# Side-chain changes in a minibinder against biotin carboxyl carrier protein

Target, the biotin carboxyl carrier protein of acetyl-CoA carboxylase from Pseudomonadota: MNLTHSDVKAILEIVNSAEHLDEIELVFAGLKLHVRRSAGGEPVSRSPAPASRPVASIPAPTAALQPASSAQPAAAELAPNEVAVRAPMLGTFYHSPSPGEKPFIEVGQRVKADDTVGVIEVMKLFNSIRAGVDGTVARIEAKNAALVEYDAPLVIIAKG

Starting minibinder: GPPLIPAIINLRFNRDRLPTAREVLELLERIVDIFERKGFRVRNPHLRRESANRYVLRLFLEPA

Predicted complex (target, then binder):
């Protein structure tokens, strides 16, 4: 099934209504639709350089030199044998399979790598989150029904 | 079973006006609704923030 002209027009209207959206790329069924907010509304032939220069050059070159010091105070919060189970996607995190049911895990509980520690809801669909390691649940970082970002710590597991 | 069609939606926002996660979800739901109205069902959505101003939604479309 291919996109019709009316479908493409609907996508363009969405882009136009979202003022802070600069670009959308859709890839499906061997097709690629790429829509950018028109450069005609911006002076794109102009490159006075201030906007492109500070963002791209300075943070990227120093990232490799800083993994142990300034960028990693949160990693120092984990004990040497602790691993964070992190959100594999943005969505709403739940501790239990449904309201009123027991949580998948509790602090102090022994888990296996394949055990479910929670679920993340995206677009009304649920994805099970597994522990990924064997160990004991040290703490649960994400609150029930909280919106979590990709890579947000959900559960801390002490290995061993 | 019926073949699922892999799909990727990549969004880039203006760095001077970053979206909230809720705004990203609402925008993506509007885009996905176009496919649902054409009879597709959405399967296995995976939404990831790739950088401060970029989001990628990966999913599968199941023909009705």
């Amino acid at each position: 099934m291919n996109l019709t002209h009316s479908d493409v027009k609907a996508i363009l209207e969405i882009v136009n209504s979202a003022e802070h959206l600069d670009e959308i790329e859709l890839v499906f069924a061997g097709l690629k639709l790429h829509v950018r907010r028109s450069a005609g509304g911006e002076p794109v032939s102009r490159s006075p350089a201030p906007a492109s220069r500070p963002v791209a050059s300075i943070p990227a070159p120093t990232a490799a030199l800083q993994p142990a010091s300034s960028a990693q105070p949160a990693a120092a919060e984990l004990a040497p044998n602790e691993v964070a189970v992190r959100a594999p996607m943005l969505g709403t995190f739940y501790h239990s399979p449904s309201p009123g049911e027991k949580p998948f895990i509790e602090v102090g509980q022994r888990v296996k790598a394949d055990d479910t520690v929670g679920v993340i809801e995206v677009m009304k669909l649920f994805n099970s989150i597994r522990a990924g390691v064997d160990g004991t649940v040290a703490r649960i970082e994400a609150k029930n029904a909280a919106l979590v970002e990709y890579d947000a710590p959900l559960v801390i597991i002490a290995k061993g | 079973g019926p073949p699922l069609i892999p799909a990727i939606i990549n969004l880039r926002f203006n760095r001077d006006r970053l979206p909230t996660a809720r705004e990203v979800l609402e925008l993506l739901e509007r885009i996905v609704d176009i496919f649902e109205r054409k009879g597709f069902r959405v399967r296995n959505p995976h939404l990831r923030r790739e950088s401060a101003n970029r989001y990628v939604l990966r999913l599968f479309l199941e023909p009705a």

The binder's first strand pairs with the target strand from Asp22 to Val27. Its helix lies against target Asp7 to Ser17 and reaches target Leu90 and Met123, while its third strand meets target Pro88 to Leu90.

All structures and effects come from comparing computer-predicted complexes, not from measurement. Each candidate changes binder residues in the baseline, the best design so far.

## 1. Ile34 to Val, Lys38 to Ala, His46 to Asn

The modelled interface improves, and this candidate becomes the baseline. On the helix, Val34 covers target Asp7, Ala10 and Ile11 as Ile did, while Ala38 gives up a salt bridge to target Asp7. Third-strand Asn46 keeps the hydrogen bond to the target's Pro88 backbone. Binder Ile5 and Ala7 gain contact with target Phe28, suggesting closer nonpolar packing, but no single change can be credited.

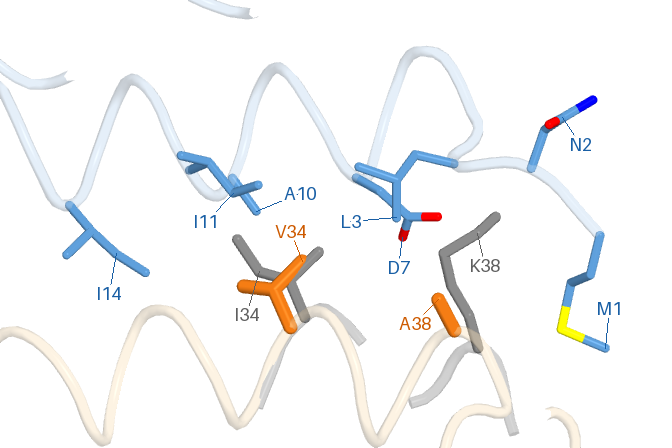
Ile34 to Val and Lys38 to Ala near target Asp7, Ala10 and Ile11, with old side chains gray, new ones orange and target residues blue. These views use one predicted model apiece and draw its polar contacts as dashes; the description keeps to bonds found in a majority of the models.

## 2. Ile5 to Met, Arg12 to Tyr

Predicted affinity falls. In the first strand, Tyr12 preserves the backbone pairing but cannot replace arginine's salt bridges to target Asp22 and Glu23, the likeliest cost. Met5 keeps target Phe28 and loses Ala29.

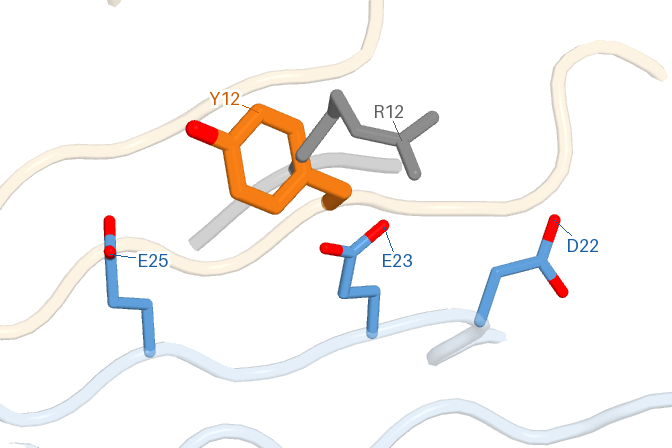
Arg12 to Tyr beside target Asp22, Glu23 and Glu25.

## 3. Arg30 to Phe, Val34 to Ile, Pro63 to Phe

This candidate underperforms in silico. Phe30 still rests on target Ile14 but has no donor for the hydrogen bond to target Ser17, which may explain the decline. Ile34 meets the same residues as Val, and Phe63, in the last strand, newly reaches target Met1.

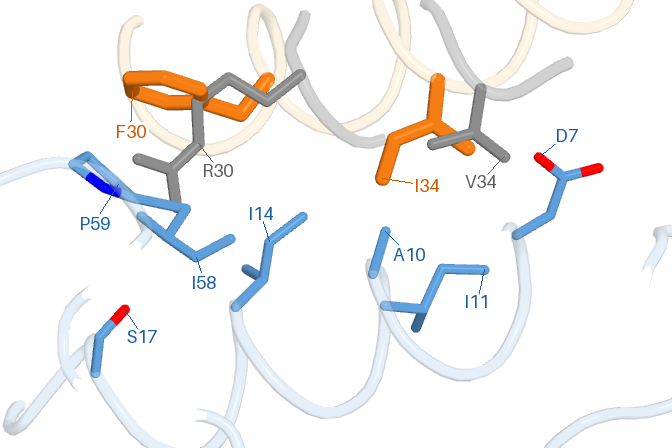
Val34 to Ile and Arg30 to Phe along target Asp7, Ala10, Ile11, Ile14 and Ser17.

## 4. Glu23 to Arg, Val42 to Ile

The design is predicted to bind more tightly, and both changes are carried forward. On the helix, Glu23 only grazed target His20, whereas Arg23 forms a salt bridge with target Glu19. Second-strand Ile42, like Val, just brushes target Leu125, while binder Leu57 regains target Met123. Either change could be responsible.

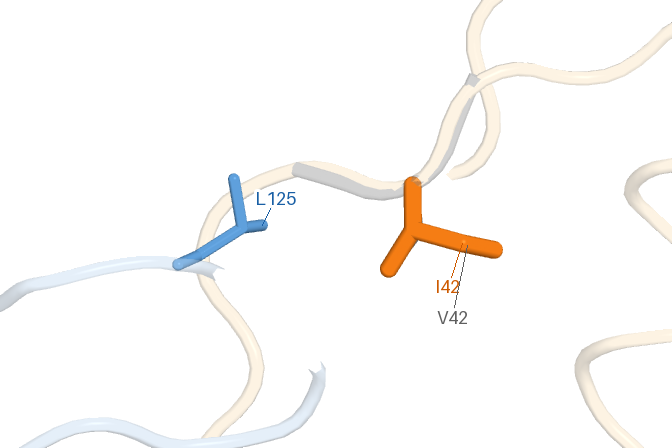
Val42 to Ile near target Leu125.

## 5. Asn10 to Ala, Phe35 to Tyr

Predicted affinity is essentially unchanged, so the baseline stands. Position 10 bonds to target Glu25 through its backbone, which alanine does equally well. On the helix, Tyr35 retains target Leu3 and Phe28 but loses Ile11 and Leu26, with no evident net penalty.

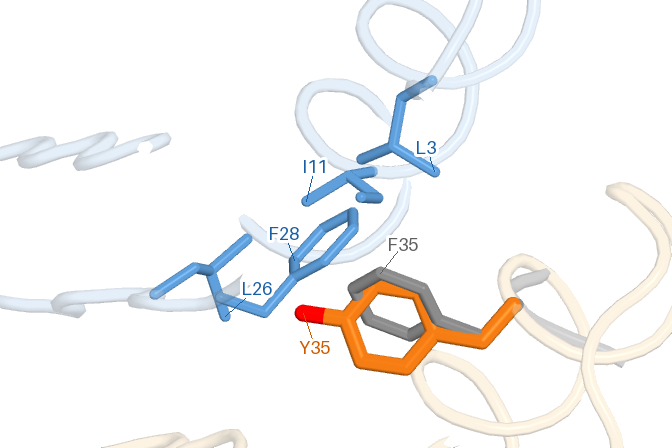
Phe35 to Tyr among target Leu3, Ile11, Leu26 and Phe28.

## 6. Arg22 to Leu, Arg48 to Ser

The modelled interface deteriorates. Helix residue Arg22 lay against target Leu147, which Leu22 hardly reaches, and third-strand Ser48 loses arginine's contact with target Tyr150. Reach may matter at both sites, since arginine's long stem is itself a packing surface.

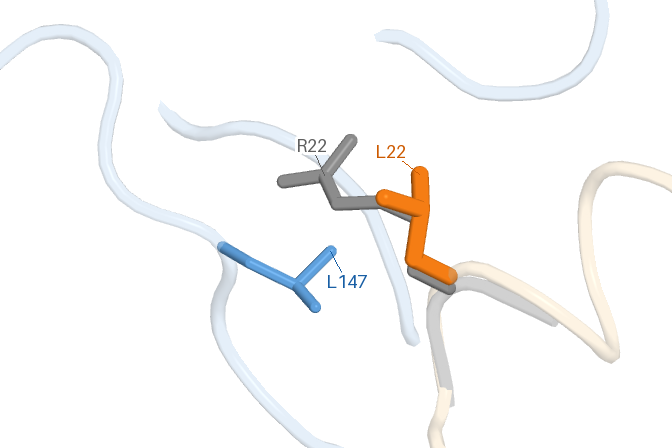
Arg22 to Leu near target Leu147.

## 7. Arg23 to Gln, Leu27 to Met

The candidate performs about the same in silico and is not adopted. Gln23 drops the salt bridge to target Glu19, but binder Arg17 takes it up, possibly compensating. One helical turn away, Met27 trades target Ala18 for Leu21, another nonpolar partner.

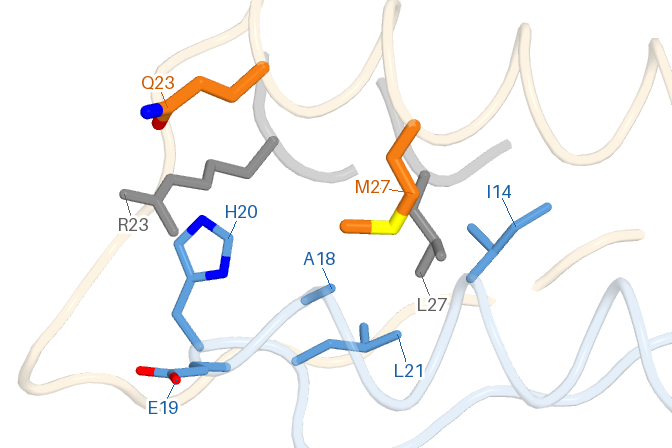
Leu27 to Met and Arg23 to Gln near target Ala18, Glu19, His20 and Leu21.

## 8. Ala7 to Arg, Arg30 to Lys, Asn46 to Thr

Predicted affinity falls sharply, and the binder can no longer be placed reliably. In the baseline, Ala7 sits near target Val27 and Phe28, where a long, charged residue may fit poorly. The contacts of Arg30 with target Ile14 and Ser17, and of Asn46 near target Pro88, are also at stake, so the cause is unresolved.

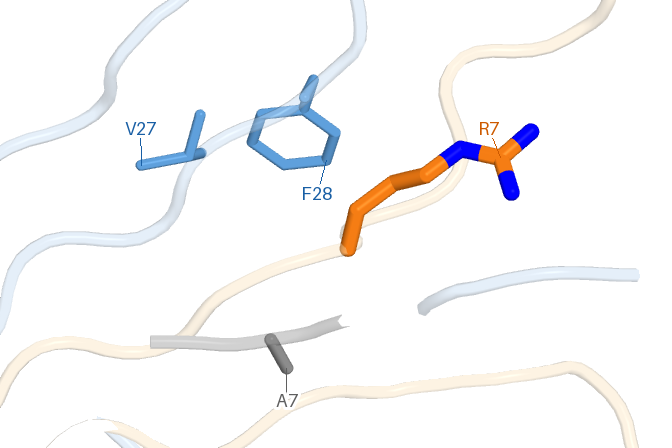
Ala7 to Arg beside target Val27 and Phe28.

## 9. Ile31 to Val, Val32 to Ala

The modelled interface holds level, and the baseline is retained. Val31 settles against target Ile14, which Ile only skimmed, while Ala32 largely withdraws from target Met123. These helix positions appear to tolerate smaller side chains, although opposing effects could cancel.

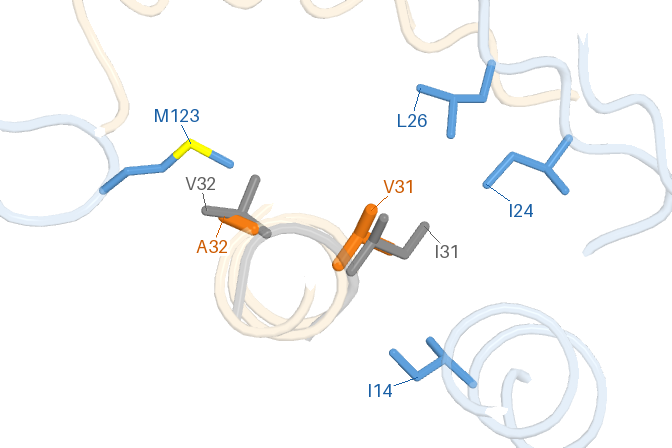
Ile31 to Val and Val32 to Ala with target Ile14, Ile24, Leu26 and Met123.

## 10. Asn14 to Gln, Arg17 to Tyr, Pro45 to Lys

These loop changes are expected to reduce affinity. Gln14 gains a hydrogen bond to target His20 as Tyr17 loses one. Lys45 bonds to the target's Met123 backbone but lets go of Val122. Replacing a rigid proline with a flexible, charged residue may suit this nonpolar patch poorly.

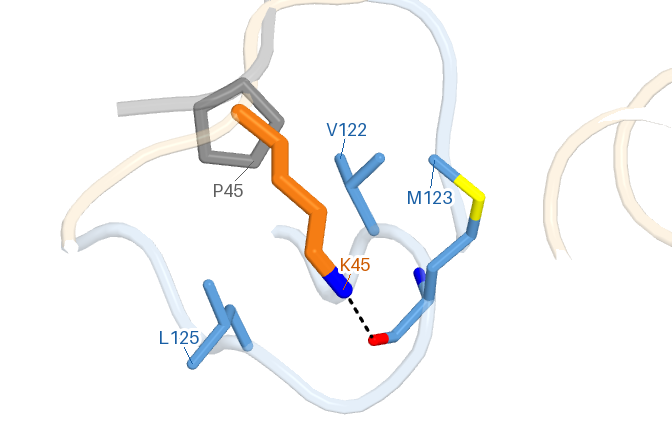
Pro45 to Lys at target Val122, Met123 and Leu125.

## 11. Asn14 to Arg, Glu29 to Thr

No appreciable shift in affinity is predicted, and neither change is kept. Arg14 maintains the loop's backbone bond to target His20 and adds contact with target Asp22, without a salt bridge. On the helix, the shorter Thr29 loses most of glutamate's contact with target Met123.

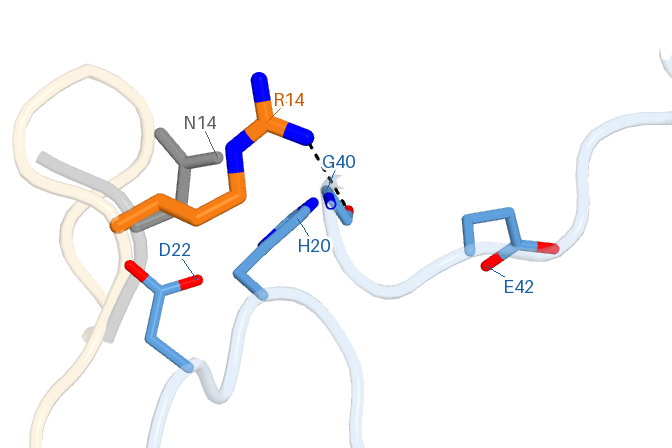
Asn14 to Arg near target His20 and Asp22.

## 12. Arg12 to Asn, Val34 to His

The design is predicted to bind more weakly. Like Tyr12 earlier, Asn12 keeps the strand pairing but forfeits the salt bridges to target Asp22 and Glu23, strengthening the case for a positive charge here. His34 hydrogen-bonds to target Asp7 but loses Ile11, which may add to the cost.

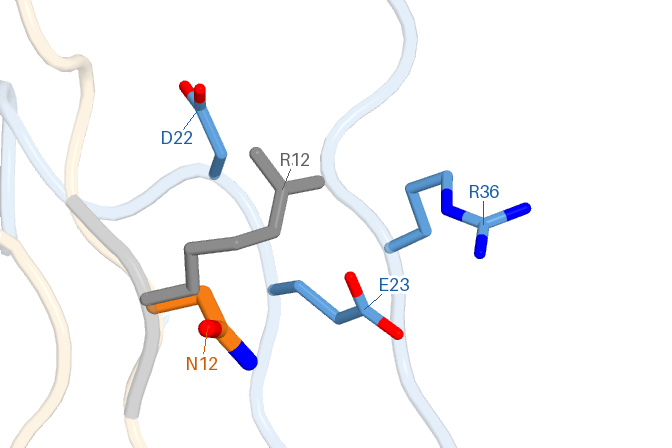
Arg12 to Asn with target Asp22, Glu23 and Arg36.

## 13. Arg22 to Asn, Ile42 to Phe, Pro45 to Ser

The candidate underperforms severely in silico, leaving no trustworthy arrangement of the complex. Ser45 removes the ring that covered target Val122, Met123 and Leu125, and Phe42 may crowd the same patch. Asn22 may also fall short of target Leu147. These explanations rest on the baseline structure alone.

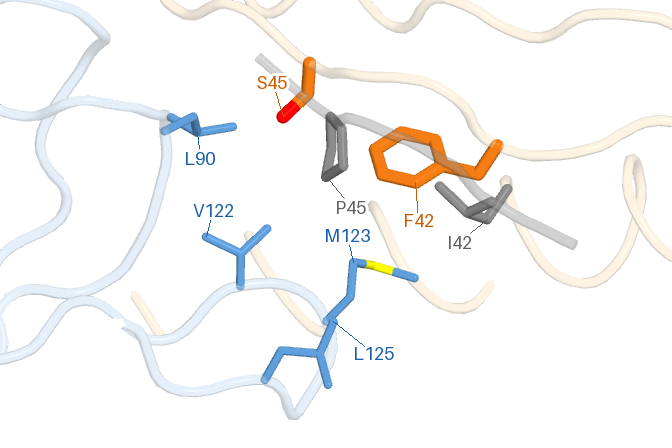
Pro45 to Ser and Ile42 to Phe near target Leu90, Val122, Met123 and Leu125.

## 14. Ile8 to Phe, Arg30 to Val, Phe35 to Ile

A large drop in affinity is predicted, and the binding geometry becomes uncertain. Ile8 paired with target Val27 through its backbone, so that contact does not explain the loss. Val30 cannot hydrogen-bond to target Ser17 through its side chain, and Ile35 removes the ring that met target Leu3, Ile11, Leu26 and Phe28. Either could contribute.

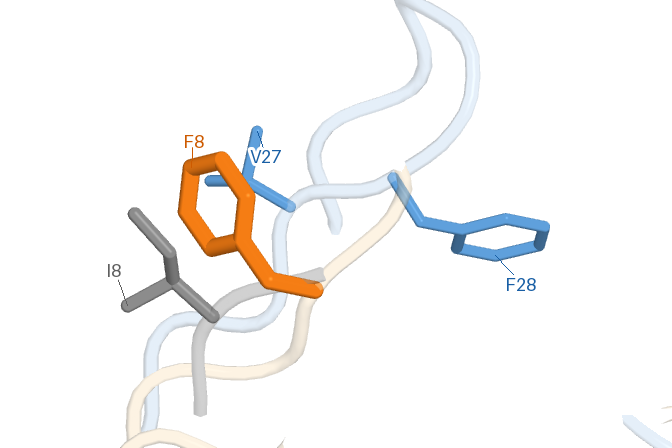
Ile8 to Phe beside target Val27 and Phe28, with the variant laid onto the earlier design's pose.

## 15. Glu29 to Met, Arg48 to Trp

Predicted affinity declines. Met29 still meets target Met123 and Trp48 still meets target Tyr150, so the contacts offer no clear explanation. Together with the Ser48 candidate, the result hints that position 48 needs arginine's charge or shape more than bulk.

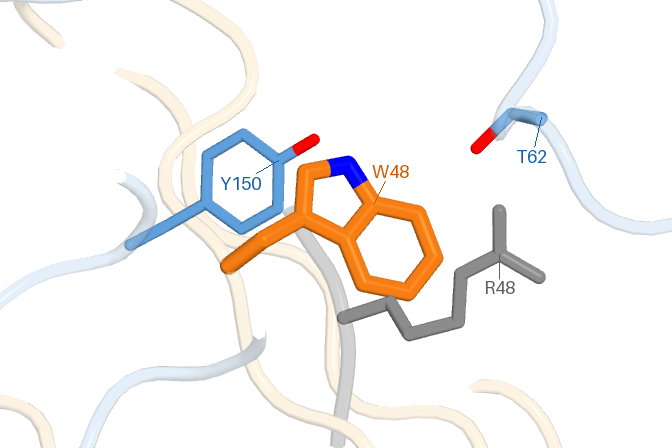
Arg48 to Trp beside target Tyr150 and Thr62.

## 16. Ile9 to Arg, Ala21 to Met

The modelled interface worsens. First-strand Ile9 nestled against target Ile24 and Leu26, whereas Arg9 leaves both and only grazes target Glu25. On the helix, Met21 makes fuller contact with target Leu90, Leu147 and Glu149, but binder Arg30 loses its bond to target Ser17. The lost nonpolar packing at position 9 is a plausible cause.

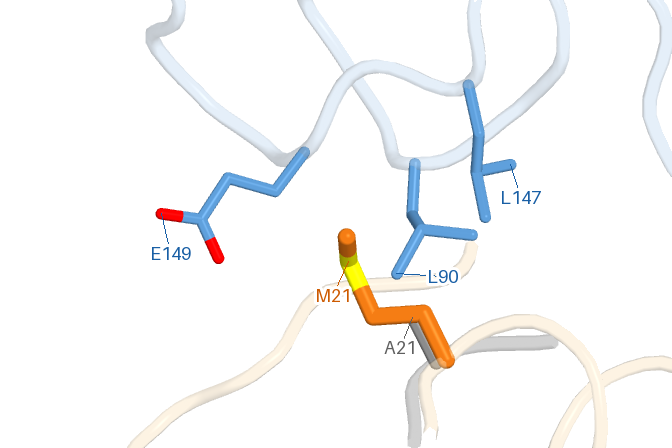
Ala21 to Met among target Leu90, Leu147 and Glu149.

## 17. Leu11 to Trp, Ile31 to Val

This pair is expected to reduce affinity greatly. Val31 behaves as it did in candidate 9, where it was tolerated, so suspicion falls on first-strand Trp11. It meets target Leu21 and Ile24 just as leucine did; the large ring may strain the fit, though the contacts do not show this.

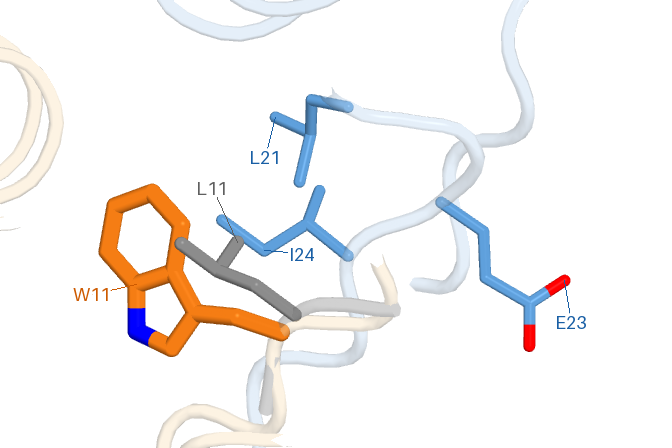
Leu11 to Trp against target Leu21, Glu23 and Ile24.

## 18. Ile5 to Leu, Leu47 to Pro

The candidate outperforms the baseline in silico and replaces it. Third-strand Pro47 retains the backbone bond and packing with target Leu90 and adds target Val122, while binder Tyr55 also gains Leu90. Leu5, like Met5 earlier, keeps target Phe28 and loses Ala29. The fuller nonpolar contact around proline is the likelier source of the gain, though it is not tested alone.

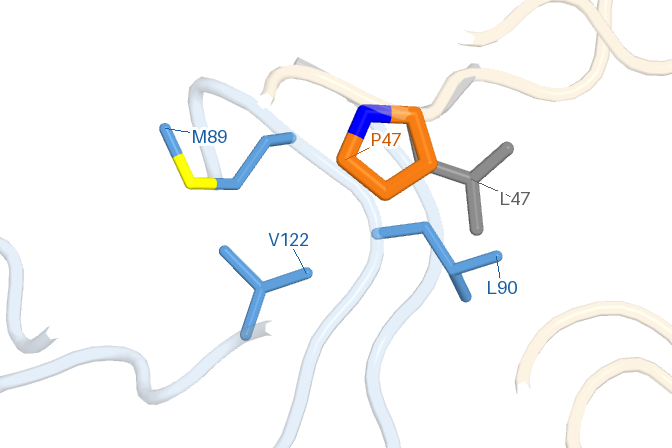
Leu47 to Pro near target Met89, Leu90 and Val122.

## The final design

Candidate 18 is the best overall: GPPLLPAIINLRFNRDRLPTARRVLELLERIVDVFERAGFRIRNPNPRRESANRYVLRLFLEPA

It carries Ile5 to Leu, Glu23 to Arg, Ile34 to Val, Lys38 to Ala, Val42 to Ile, His46 to Asn and Leu47 to Pro. Its interface is modelled with confidence, and it is predicted to bind far more tightly than the starting design.

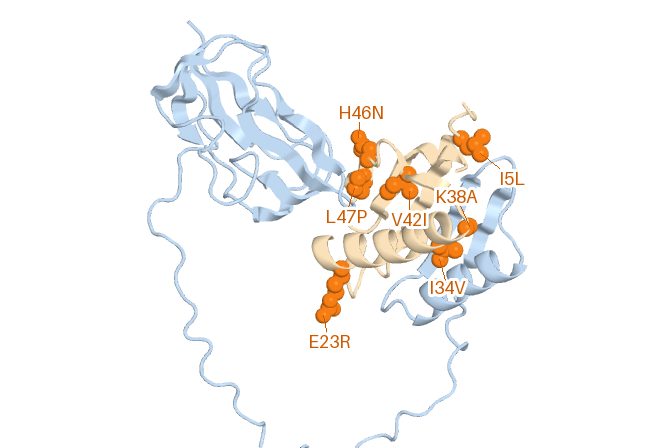
The final complex, with the target pale blue, the binder pale orange and side chains that differ from the start as orange spheres.

## What the predictions favor

The predictions favor a binder strand paired with target Asp22 to Val27, with aliphatic Ile9 and Leu11 against target Leu21, Ile24 and Leu26, and a positive Arg12 facing target Asp22 and Glu23. On the helix, they favor Arg30 at target Ile14 and Ser17, a small nonpolar residue at 34, and an aromatic ring at 35 near target Leu3 and Phe28.

The target's nonpolar patch of Leu90, Val122, Met123 and Leu125 is best served by compact side chains such as binder Ile42, Pro45 and Pro47. Beside it, arginines at 22 and 48 are preferred toward target Leu147 and Tyr150.

Changes to avoid include charge at binder positions 7 and 9, large rings at 11 and 42, and replacement of Arg12, Arg30 or Pro45. Because every candidate combines changes, these preferences remain inferences.